The target is a PepSY domain-containing protein from Pseudomonadota.

Target sequence: MKAVLTLIALTTSLSALAAPDCTSEPKSKWMPEAKLQEKLKAEGYQIKKFKVEDSCYEIYGRDKAGKKVEIYFNPVNGDVVKSKSES

Starting nanobody, numbered sequentially along the chain: EVQLVESGGGLVKPGGSLRLSCAASGFTFSDSWMAWFRQAPGKEREFVSAIGADGNINYVDSVKGRFTISRDNAKNSLYLQMNSLRAEDTAVYYCAAQPDPDDDIDTDDYWGQGTLVTVSS

In silico complex, binder last:
Amino acid sequence: MKAVLTLIALTTSLSALAAPDCTSEPKSKWMPEAKLQEKLKAEGYQIKKFKVEDSCYEIYGRDKAGKKVEIYFNPVNGDVVKSKSES
Amino acid sequence: EVQLVESGGGLVKPGGSLRLSCAASGFTFSDSWMAWFRQAPGKEREFVSAIGADGNINYVDSVKGRFTISRDNAKNSLYLQMNSLRAEDTAVYYCAAQPDPDDDIDTDDYWGQGTLVTVSS
Repeated sequence: MKAVLTLIALTTSLSALAAPDCTSEPKSKWMPEAKLQEKLKAEGYQIKKFKVEDSCYEIYGRDKAGKKVEIYFNPVNGDVVKSKSES
Repeated sequence: EVQLVESGGGLVKPGGSLRLSCAASGFTFSDSWMAWFRQAPGKEREFVSAIGADGNINYVDSVKGRFTISRDNAKNSLYLQMNSLRAEDTAVYYCAAQPDPDDDIDTDDYWGQGTLVTVSS
């Protein structure tokens, strides 16, 4: 009698929240954090937290209209990749 | 209990000045984000100015150079000095607060009752 090798890979992926893919460039190509922060302050943002999250720079703060925001930036060029604002 | 109480509103002629005050209680004022908003009749409430715990200040463009926001952490008070007032500045002015710097993006701000500013000749 041959034993049937049943390979059952039960992967329950709990993917609640994933950061977006902001860049494939290595960190050596990323702009300095302070440069992005200065740019955002000049645009009227008030930054509460600044984070590196996977391939992104991420802020929590207020936009120029005083709304709470969470924004992911491409750390190479400073472009917005994903944003959420309070309703 | 968080409380925000505005004062200093009134009737003023164009070109005049007013100083608004907001007395805050029920939270650690020095950690807070504080702001002024205004609502003109028939319009949505709009941002005027904000000051963060770190002292960073923003203004809406229409008030830059005329309005000055400040805070006094020892007195738990927020101020708005309004100079060169115009008819378009007529509104109810509201003090707003984010007391907890770590609160959720979907958590509402706290609001005062408002103080009426009327700019009229």

All structures, and all gains, losses and ties, are computed estimates rather than measurements.

The first trial applies Ile57→Pro/Ile105→Asn to the starting binder, the initial incumbent. Ile57 in CDR2 only grazes target Gln46, whereas Ile105 in CDR3 rests against target Lys68, Val69, Lys84 and Ser85. The variant is far inferior by the score. It has no reliable bound model; asparagine may suit that packing site poorly, or proline may distort CDR2.

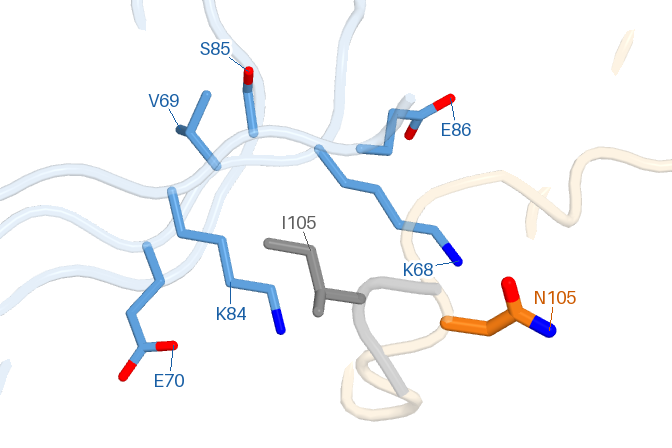
Binder edit Ile105→Asn, with the old side chain gray, the new one orange and target residues, including Lys68, Val69, Lys84 and Ser85, blue. Each close-up shows one of several predicted models, with close polar atoms joined by dashes; the discussion ignores those that don't recur across predictions.

Trial 2 makes Trp33→Gln/Asn58→Thr/Asp109→Trp. Trp33 in CDR1 hydrogen-bonds to target Gln46 and lies against Arg62 and Gly66, Asn58 in CDR2 hydrogen-bonds to the target's Gly44 backbone, and Asp109 in CDR3 forms a salt bridge with target Arg62. These edits are expected to hurt greatly. The binder cannot be placed with confidence, plausibly because aromatic packing and charge pairing around target Arg62 are removed together.

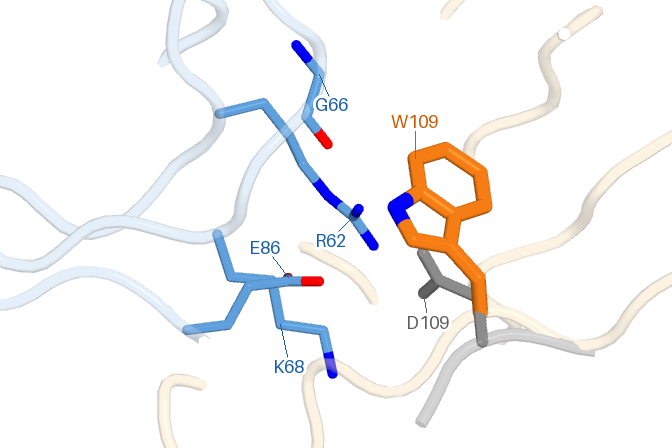
Binder edit Asp109→Trp beside target Arg62, Lys68 and Glu86.

In trial 3, Asn56→Thr/Gln98→Ala/Asp102→Thr alters a CDR2 residue that makes a backbone hydrogen bond with target Gln46, along with two CDR3 residues: Gln98 hydrogen-bonds to target Arg62, and Asp102 pairs with target Lys49. By the score, the result is far inferior. No dependable complex emerges. Alanine cannot reproduce the glutamine's hydrogen bond, which may contribute.

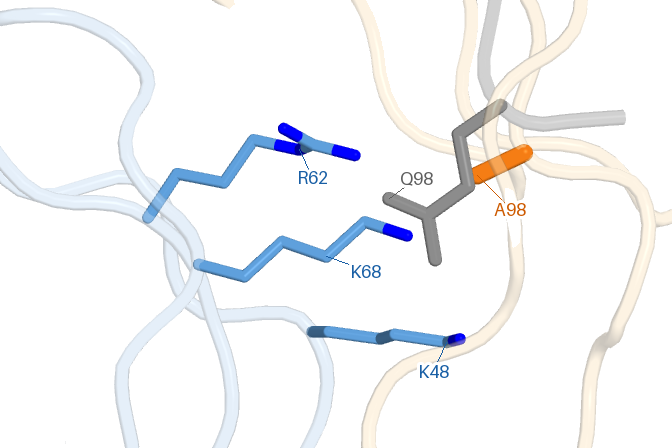
Binder edit Gln98→Ala with target Lys48, Arg62 and Lys68.

Trial 4 tests Asn56→Ser/Asn58→Leu/Asp102→Pro, replacing the binder's polar partners for target Gln46, Gly44 and Lys49, respectively. The combination is expected to hurt severely, and its binding geometry is uncertain. Leucine has no side-chain group with which to hydrogen-bond to the target backbone, and proline may restrict the shape of CDR3.

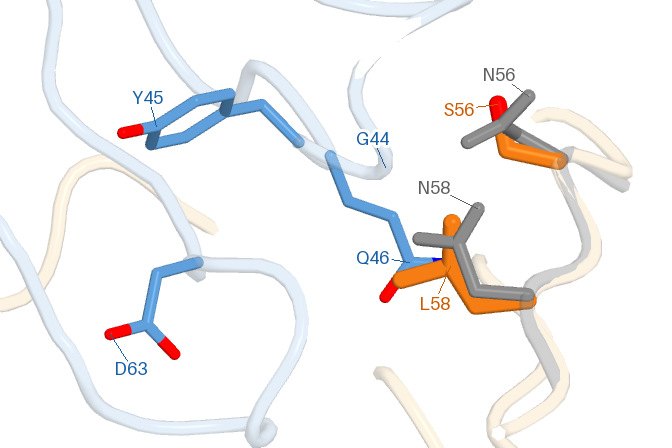
Binder edits Asn56→Ser/Asn58→Leu near target Gly44, Tyr45 and Gln46.

Asn58→Ser/Asp109→Tyr follows in trial 5. Besides its hydrogen bond, Asn58 lies against target Gly44 and Gln46, while Asp109 pairs with target Arg62 but sits near the like-charged Glu86. This variant is far inferior to the incumbent by the score. With no trustworthy model, one can only infer that any relief of repulsion fails to offset a lost salt bridge, a shorter residue at position 58, or both.

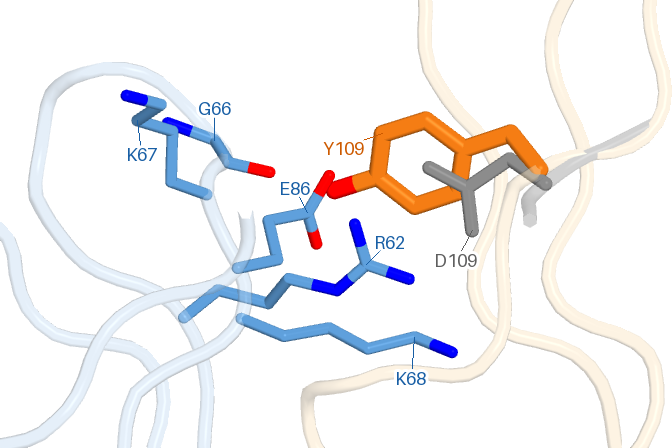
Binder edit Asp109→Tyr with target Arg62, Lys68 and Glu86.

Trial 6 introduces Ala50→Glu/Ile51→Glu/Ile105→Asp. The first two residues, in CDR2, make only glancing contact with target Gln46, and Ile105 occupies the patch around target Val69. The edits are expected to hurt by a wide margin, and no convincing arrangement is found. Although this target surface is rich in lysine, acids in place of nonpolar residues probably pay a high price for shedding water.

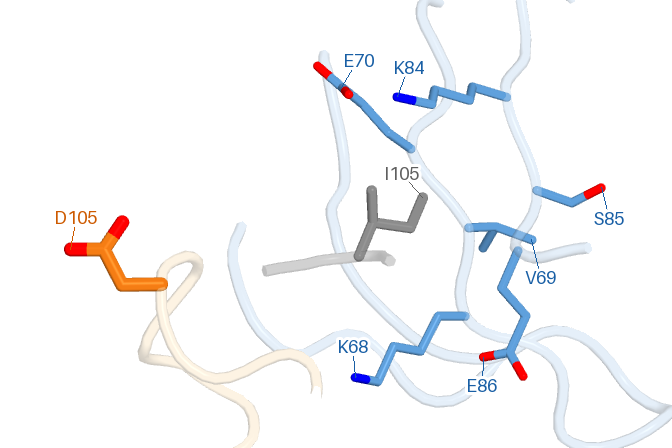
Binder edit Ile105→Asp among target Lys68, Val69, Glu70 and Lys84.

Trial 7 combines Ala50→Tyr/Asn58→Ser, changing the small residue that brushes target Gln46 and the amide that bonds to target Gly44. The score marks it as far inferior. The complex is not confidently predicted; tyrosine may be too bulky here, and serine may fall short of the target backbone.

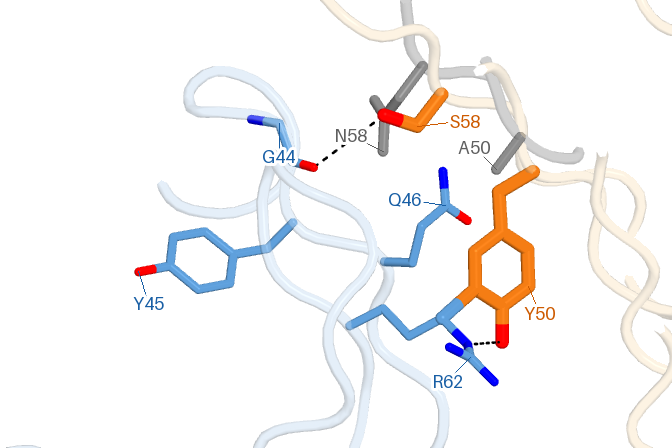
Binder edits Ala50→Tyr/Asn58→Ser near target Gly44, Gln46 and Arg62.

In trial 8, Asp102→Gly/Asp106→Glu/Asp109→Pro changes the CDR3 aspartates that form salt bridges with target Lys49, Lys84 and Arg62, respectively. This is expected to hurt greatly, so the starting design remains the incumbent. No new contacts can be assigned reliably. Lost charge pairing is one possible cause, and a loop reshaped by glycine and proline is another.

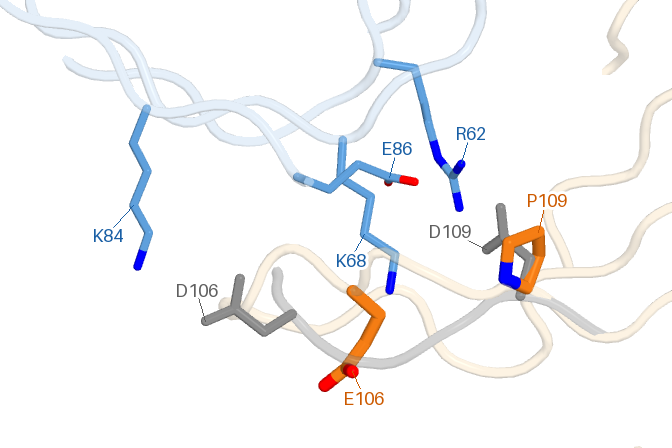
Binder edits Asp106→Glu/Asp109→Pro with target Arg62, Lys68 and Lys84.

Trial 9 makes Pro101→Glu/Asp102→Thr/Asp103→Thr in CDR3. Pro101 lightly touches target Lys48, and the aspartates pair with target Lys49 and Lys68. The variant is superior by the score and becomes the incumbent. Glu101 still only skims target Lys48, Thr102 has no stable partner, and Thr103 settles against target Tyr60. Binder Ala50 and Asp100 gain backbone hydrogen bonds with target Gln46 and Lys48, respectively, while target Lys68 gains a hydrogen bond with binder Thr107 and loses its bond with binder Asp104. The new fit seems to outweigh the surrendered salt bridges, although no single edit can be credited.

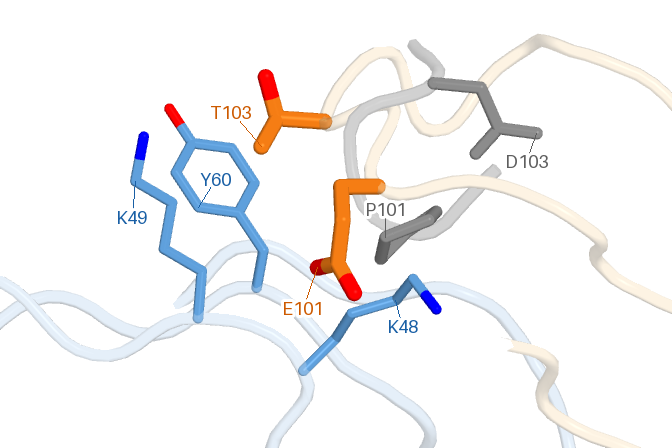
Binder edits Pro101→Glu/Asp103→Thr beside target Lys48, Lys49 and Tyr60.

Trial 10 applies Asn56→Leu/Gln98→Glu/Thr107→Ala. In the incumbent, Asn56 has its backbone bond with target Gln46, Gln98 lies against target Lys48 and bonds to Arg62, and Thr107 in CDR3 engages target Lys68 through both backbone and side chain. The set is expected to hurt greatly. Leu56 keeps the backbone bond and adds packing against target Lys41 and Gln46, and Glu98 forms salt bridges with target Lys48, Arg62 and Lys68. Ala107 retains only the backbone bond, and binder Ala50 loses its bond with target Gln46. These mixed changes do not explain so large a decline.

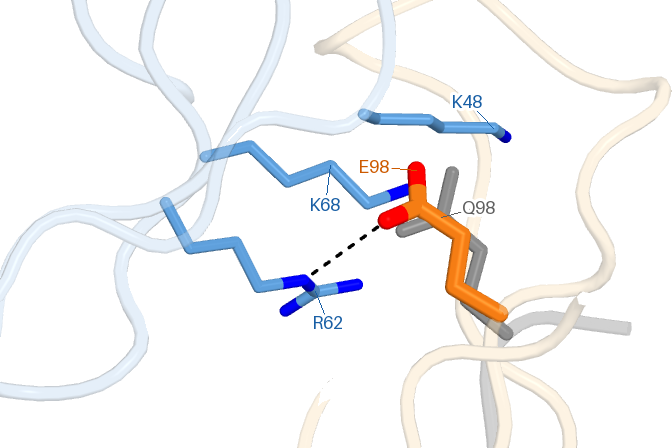
Binder edit Gln98→Glu with target Lys48, Arg62 and Lys68.

Trial 11 makes Gly52→Asp/Asn56→Leu/Gln98→Glu on the same incumbent. Gly52 in CDR2 scarcely reaches target Gln46, while Asn56 and Gln98 bond to target Gln46 and Arg62 as before. These edits are expected to help, and all are carried forward. Asp52 now presses against target Gln46, Leu56 against target Lys41 and Gln46, and Glu98 pairs with target Lys48 and Arg62. Among other adjustments, binder Thr102 gains a backbone bond with target Lys48, and binder Thr107 loses its side-chain bond with target Lys68. An acid between basic residues and fuller CDR2 packing are plausible benefits. Yet trial 10 shares Leu56 and Glu98, so the difference lies in adding Asp52, keeping Thr107, or both.

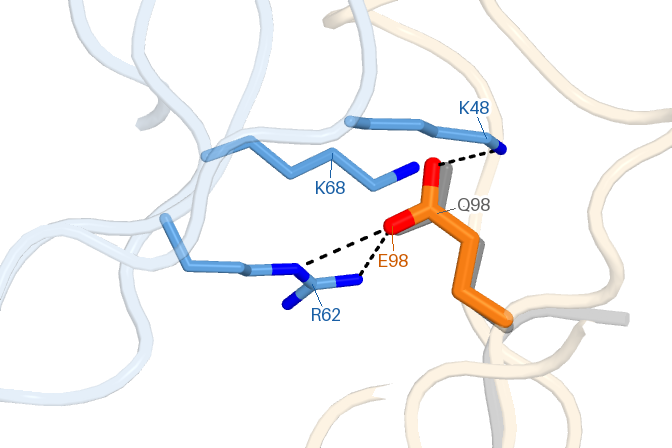
Binder edit Gln98→Glu among target Lys48, Arg62 and Lys68.

In trial 12, the CDR3 edits are Asp104→Tyr/Asp106→Gln/Thr107→Gln. The aspartates are now in only marginal contact with target Lys68 and Lys84, respectively, and Thr107 has its backbone bond with target Lys68. The variant is inferior by the score. Tyr104 lies against target Lys49 and Tyr60, Gln106 makes only faint contacts, and Gln107 preserves the backbone bond. Binder Asp100 and Thr102 lose their backbone bonds with target Lys48, though binder Thr103 gains such a bond. The added aromatic packing may not repay a rearranged, less acidic loop.

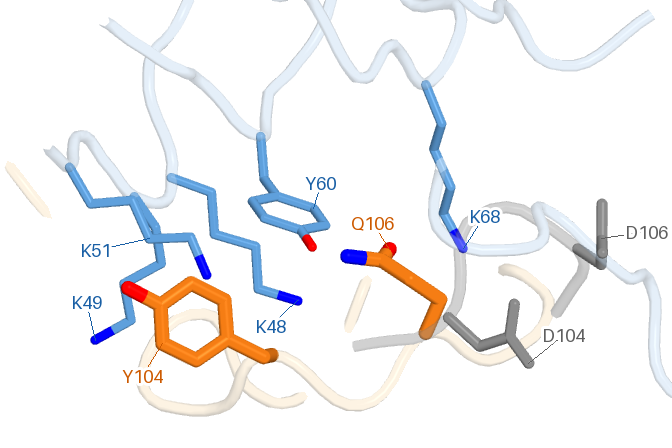
Binder edits Asp104→Tyr/Asp106→Gln near target Lys48, Lys49, Tyr60 and Lys68.

Trial 13 tests Ala50→Gln/Asp109→Trp. Ala50 makes a backbone hydrogen bond with target Gln46, and Asp109 now pairs with both Arg62 and Lys68 of the target. The pair is expected to hurt severely, and yields no credible bound structure. Both edits add bulk that may not fit, and tryptophan cannot replace the aspartate's charge.

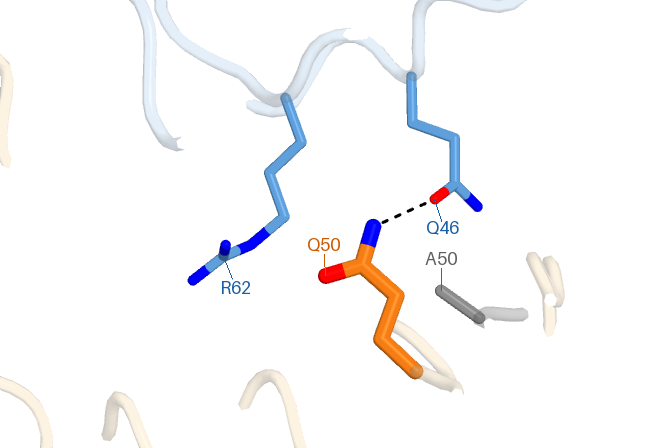
Binder edit Ala50→Gln beside target Gln46 and Arg62.

Trial 14 introduces Leu56→Thr/Ile105→His, replacing the aliphatic side chains that meet target Lys41 and Gln46 and the patch around target Val69. By the score it is far inferior. Neither new residue holds a steady contact, the binder shifts on the target, and binder Ala50 and Asp52 lose their interactions with target Gln46. This suggests that nonpolar packing at one or both positions helps to seat the binder.

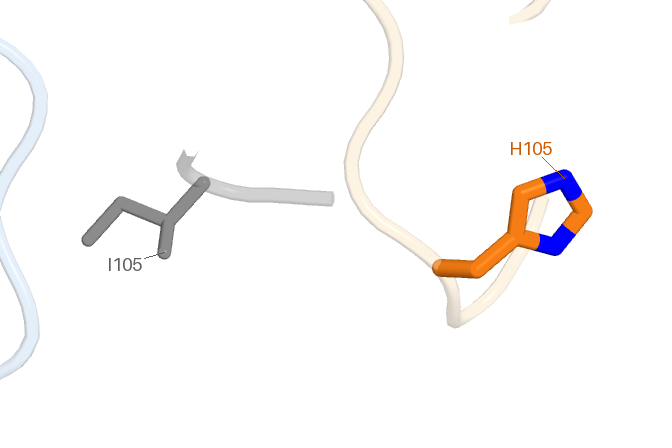
Binder edit Ile105→His in close-up.

In trial 15, Thr102→Trp/Thr103→Tyr/Asp108→Trp places aromatic residues in CDR3. Thr102 has a backbone bond with target Lys48, Thr103 grazes target Lys48, Lys49 and Tyr60, and Asp108 just reaches target Lys68. The change is expected to hurt greatly. How this variant would dock is unclear; the large rings may prevent the loop from lying close to the target's lysines.

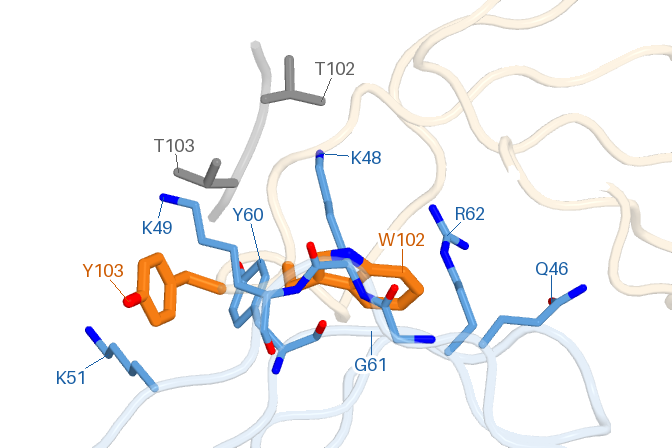
Binder edits Thr102→Trp/Thr103→Tyr with target Lys48, Lys49 and Tyr60.

Trial 16 makes Asp52→Lys/Glu98→Tyr. Asp52 sits against target Gln46, and Glu98 bridges target Lys48 and Arg62. The variant proves far inferior by the score and has no well-defined complex. Removing both acids while adding a lysine probably works against this basic surface, and tyrosine may also crowd the site.

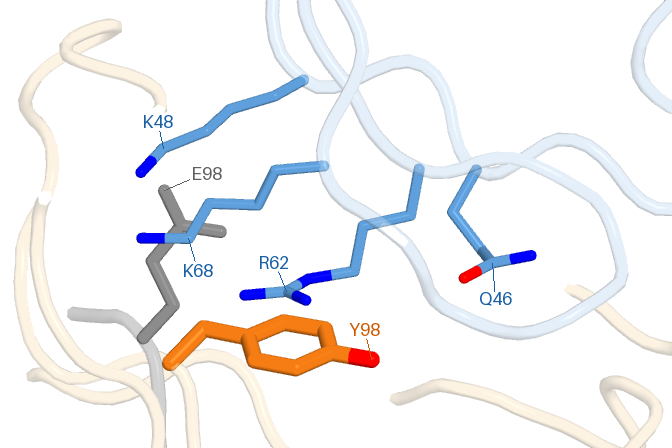
Binder edit Glu98→Tyr among target Gln46, Lys48, Arg62 and Lys68.

Trial 17 applies Asp31→Lys/Thr107→Ala. Asp31 in CDR1 has no persistent target contact, and Thr107 makes its backbone bond with target Lys68. The pair is expected to help and is kept. Lys31 likewise has no steady partner, Ala107 retains the backbone bond, and binder Ile105 extends its packing to target Glu86. The contacts do little to explain the gain. Since Ala107 also appears in trial 10, its effect may depend on the accompanying edits.

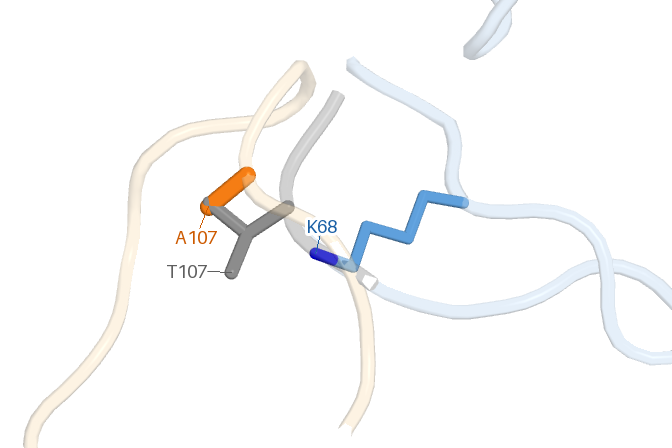
Binder edit Thr107→Ala beside target Lys68.

This incumbent is the best design overall, far superior to the start by the score, and its interface is predicted with confidence. It carries Asp31→Lys/Gly52→Asp/Asn56→Leu/Gln98→Glu/Pro101→Glu/Asp102→Thr/Asp103→Thr/Thr107→Ala.

Final sequence: EVQLVESGGGLVKPGGSLRLSCAASGFTFSKSWMAWFRQAPGKEREFVSAIDADGLINYVDSVKGRFTISRDNAKNSLYLQMNSLRAEDTAVYYCAAEPDETTDIDADDYWGQGTLVTVSS

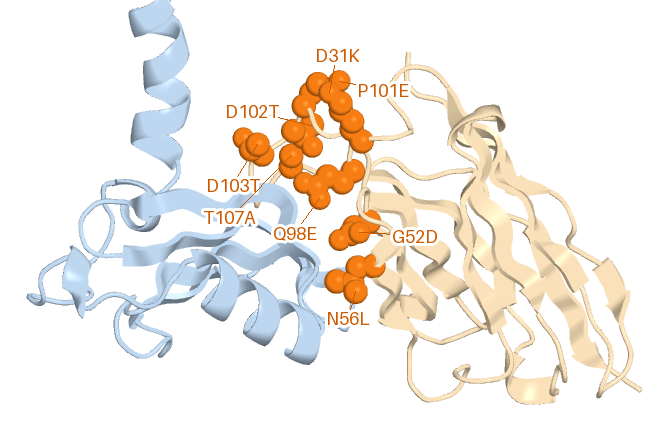
The whole final complex, with the target pale blue, the binder pale orange and side chains that differ from the start as orange spheres.

The predictions favor a binder that meets this target's basic strands with well-placed acids. Binder Glu98 pairs with target Lys48 and Arg62, binder Asp109 with target Arg62 and Lys68, and binder Asp106, less consistently, with target Lys84. Not every salt bridge is needed, since threonines are accepted at binder positions 102 and 103 alongside Glu101. CDR3 also holds target Lys48 and Lys68 through backbone hydrogen bonds, so loop shape probably matters, and alanine can suffice at binder position 107.

Around these charges, the models favor aliphatic packing: binder Ile105 on the patch around target Val69, and binder Leu56 against target Lys41 and Gln46. The binder's aromatic Trp33, small Ala50 and short, acidic Asp52 also gather around target Gln46, while its Asn58 amide reaches the backbone of target Gly44 and its framework Phe47 covers target Ala65 and Gly66.

The predictions disfavor variants that put polar residues at binder position 105, give up the acid at 109, replace Asn58, enlarge Ala50 or load CDR3 with aromatic rings. Because every trial changes several residues at once, these preferences are inferred from combinations rather than established for single edits.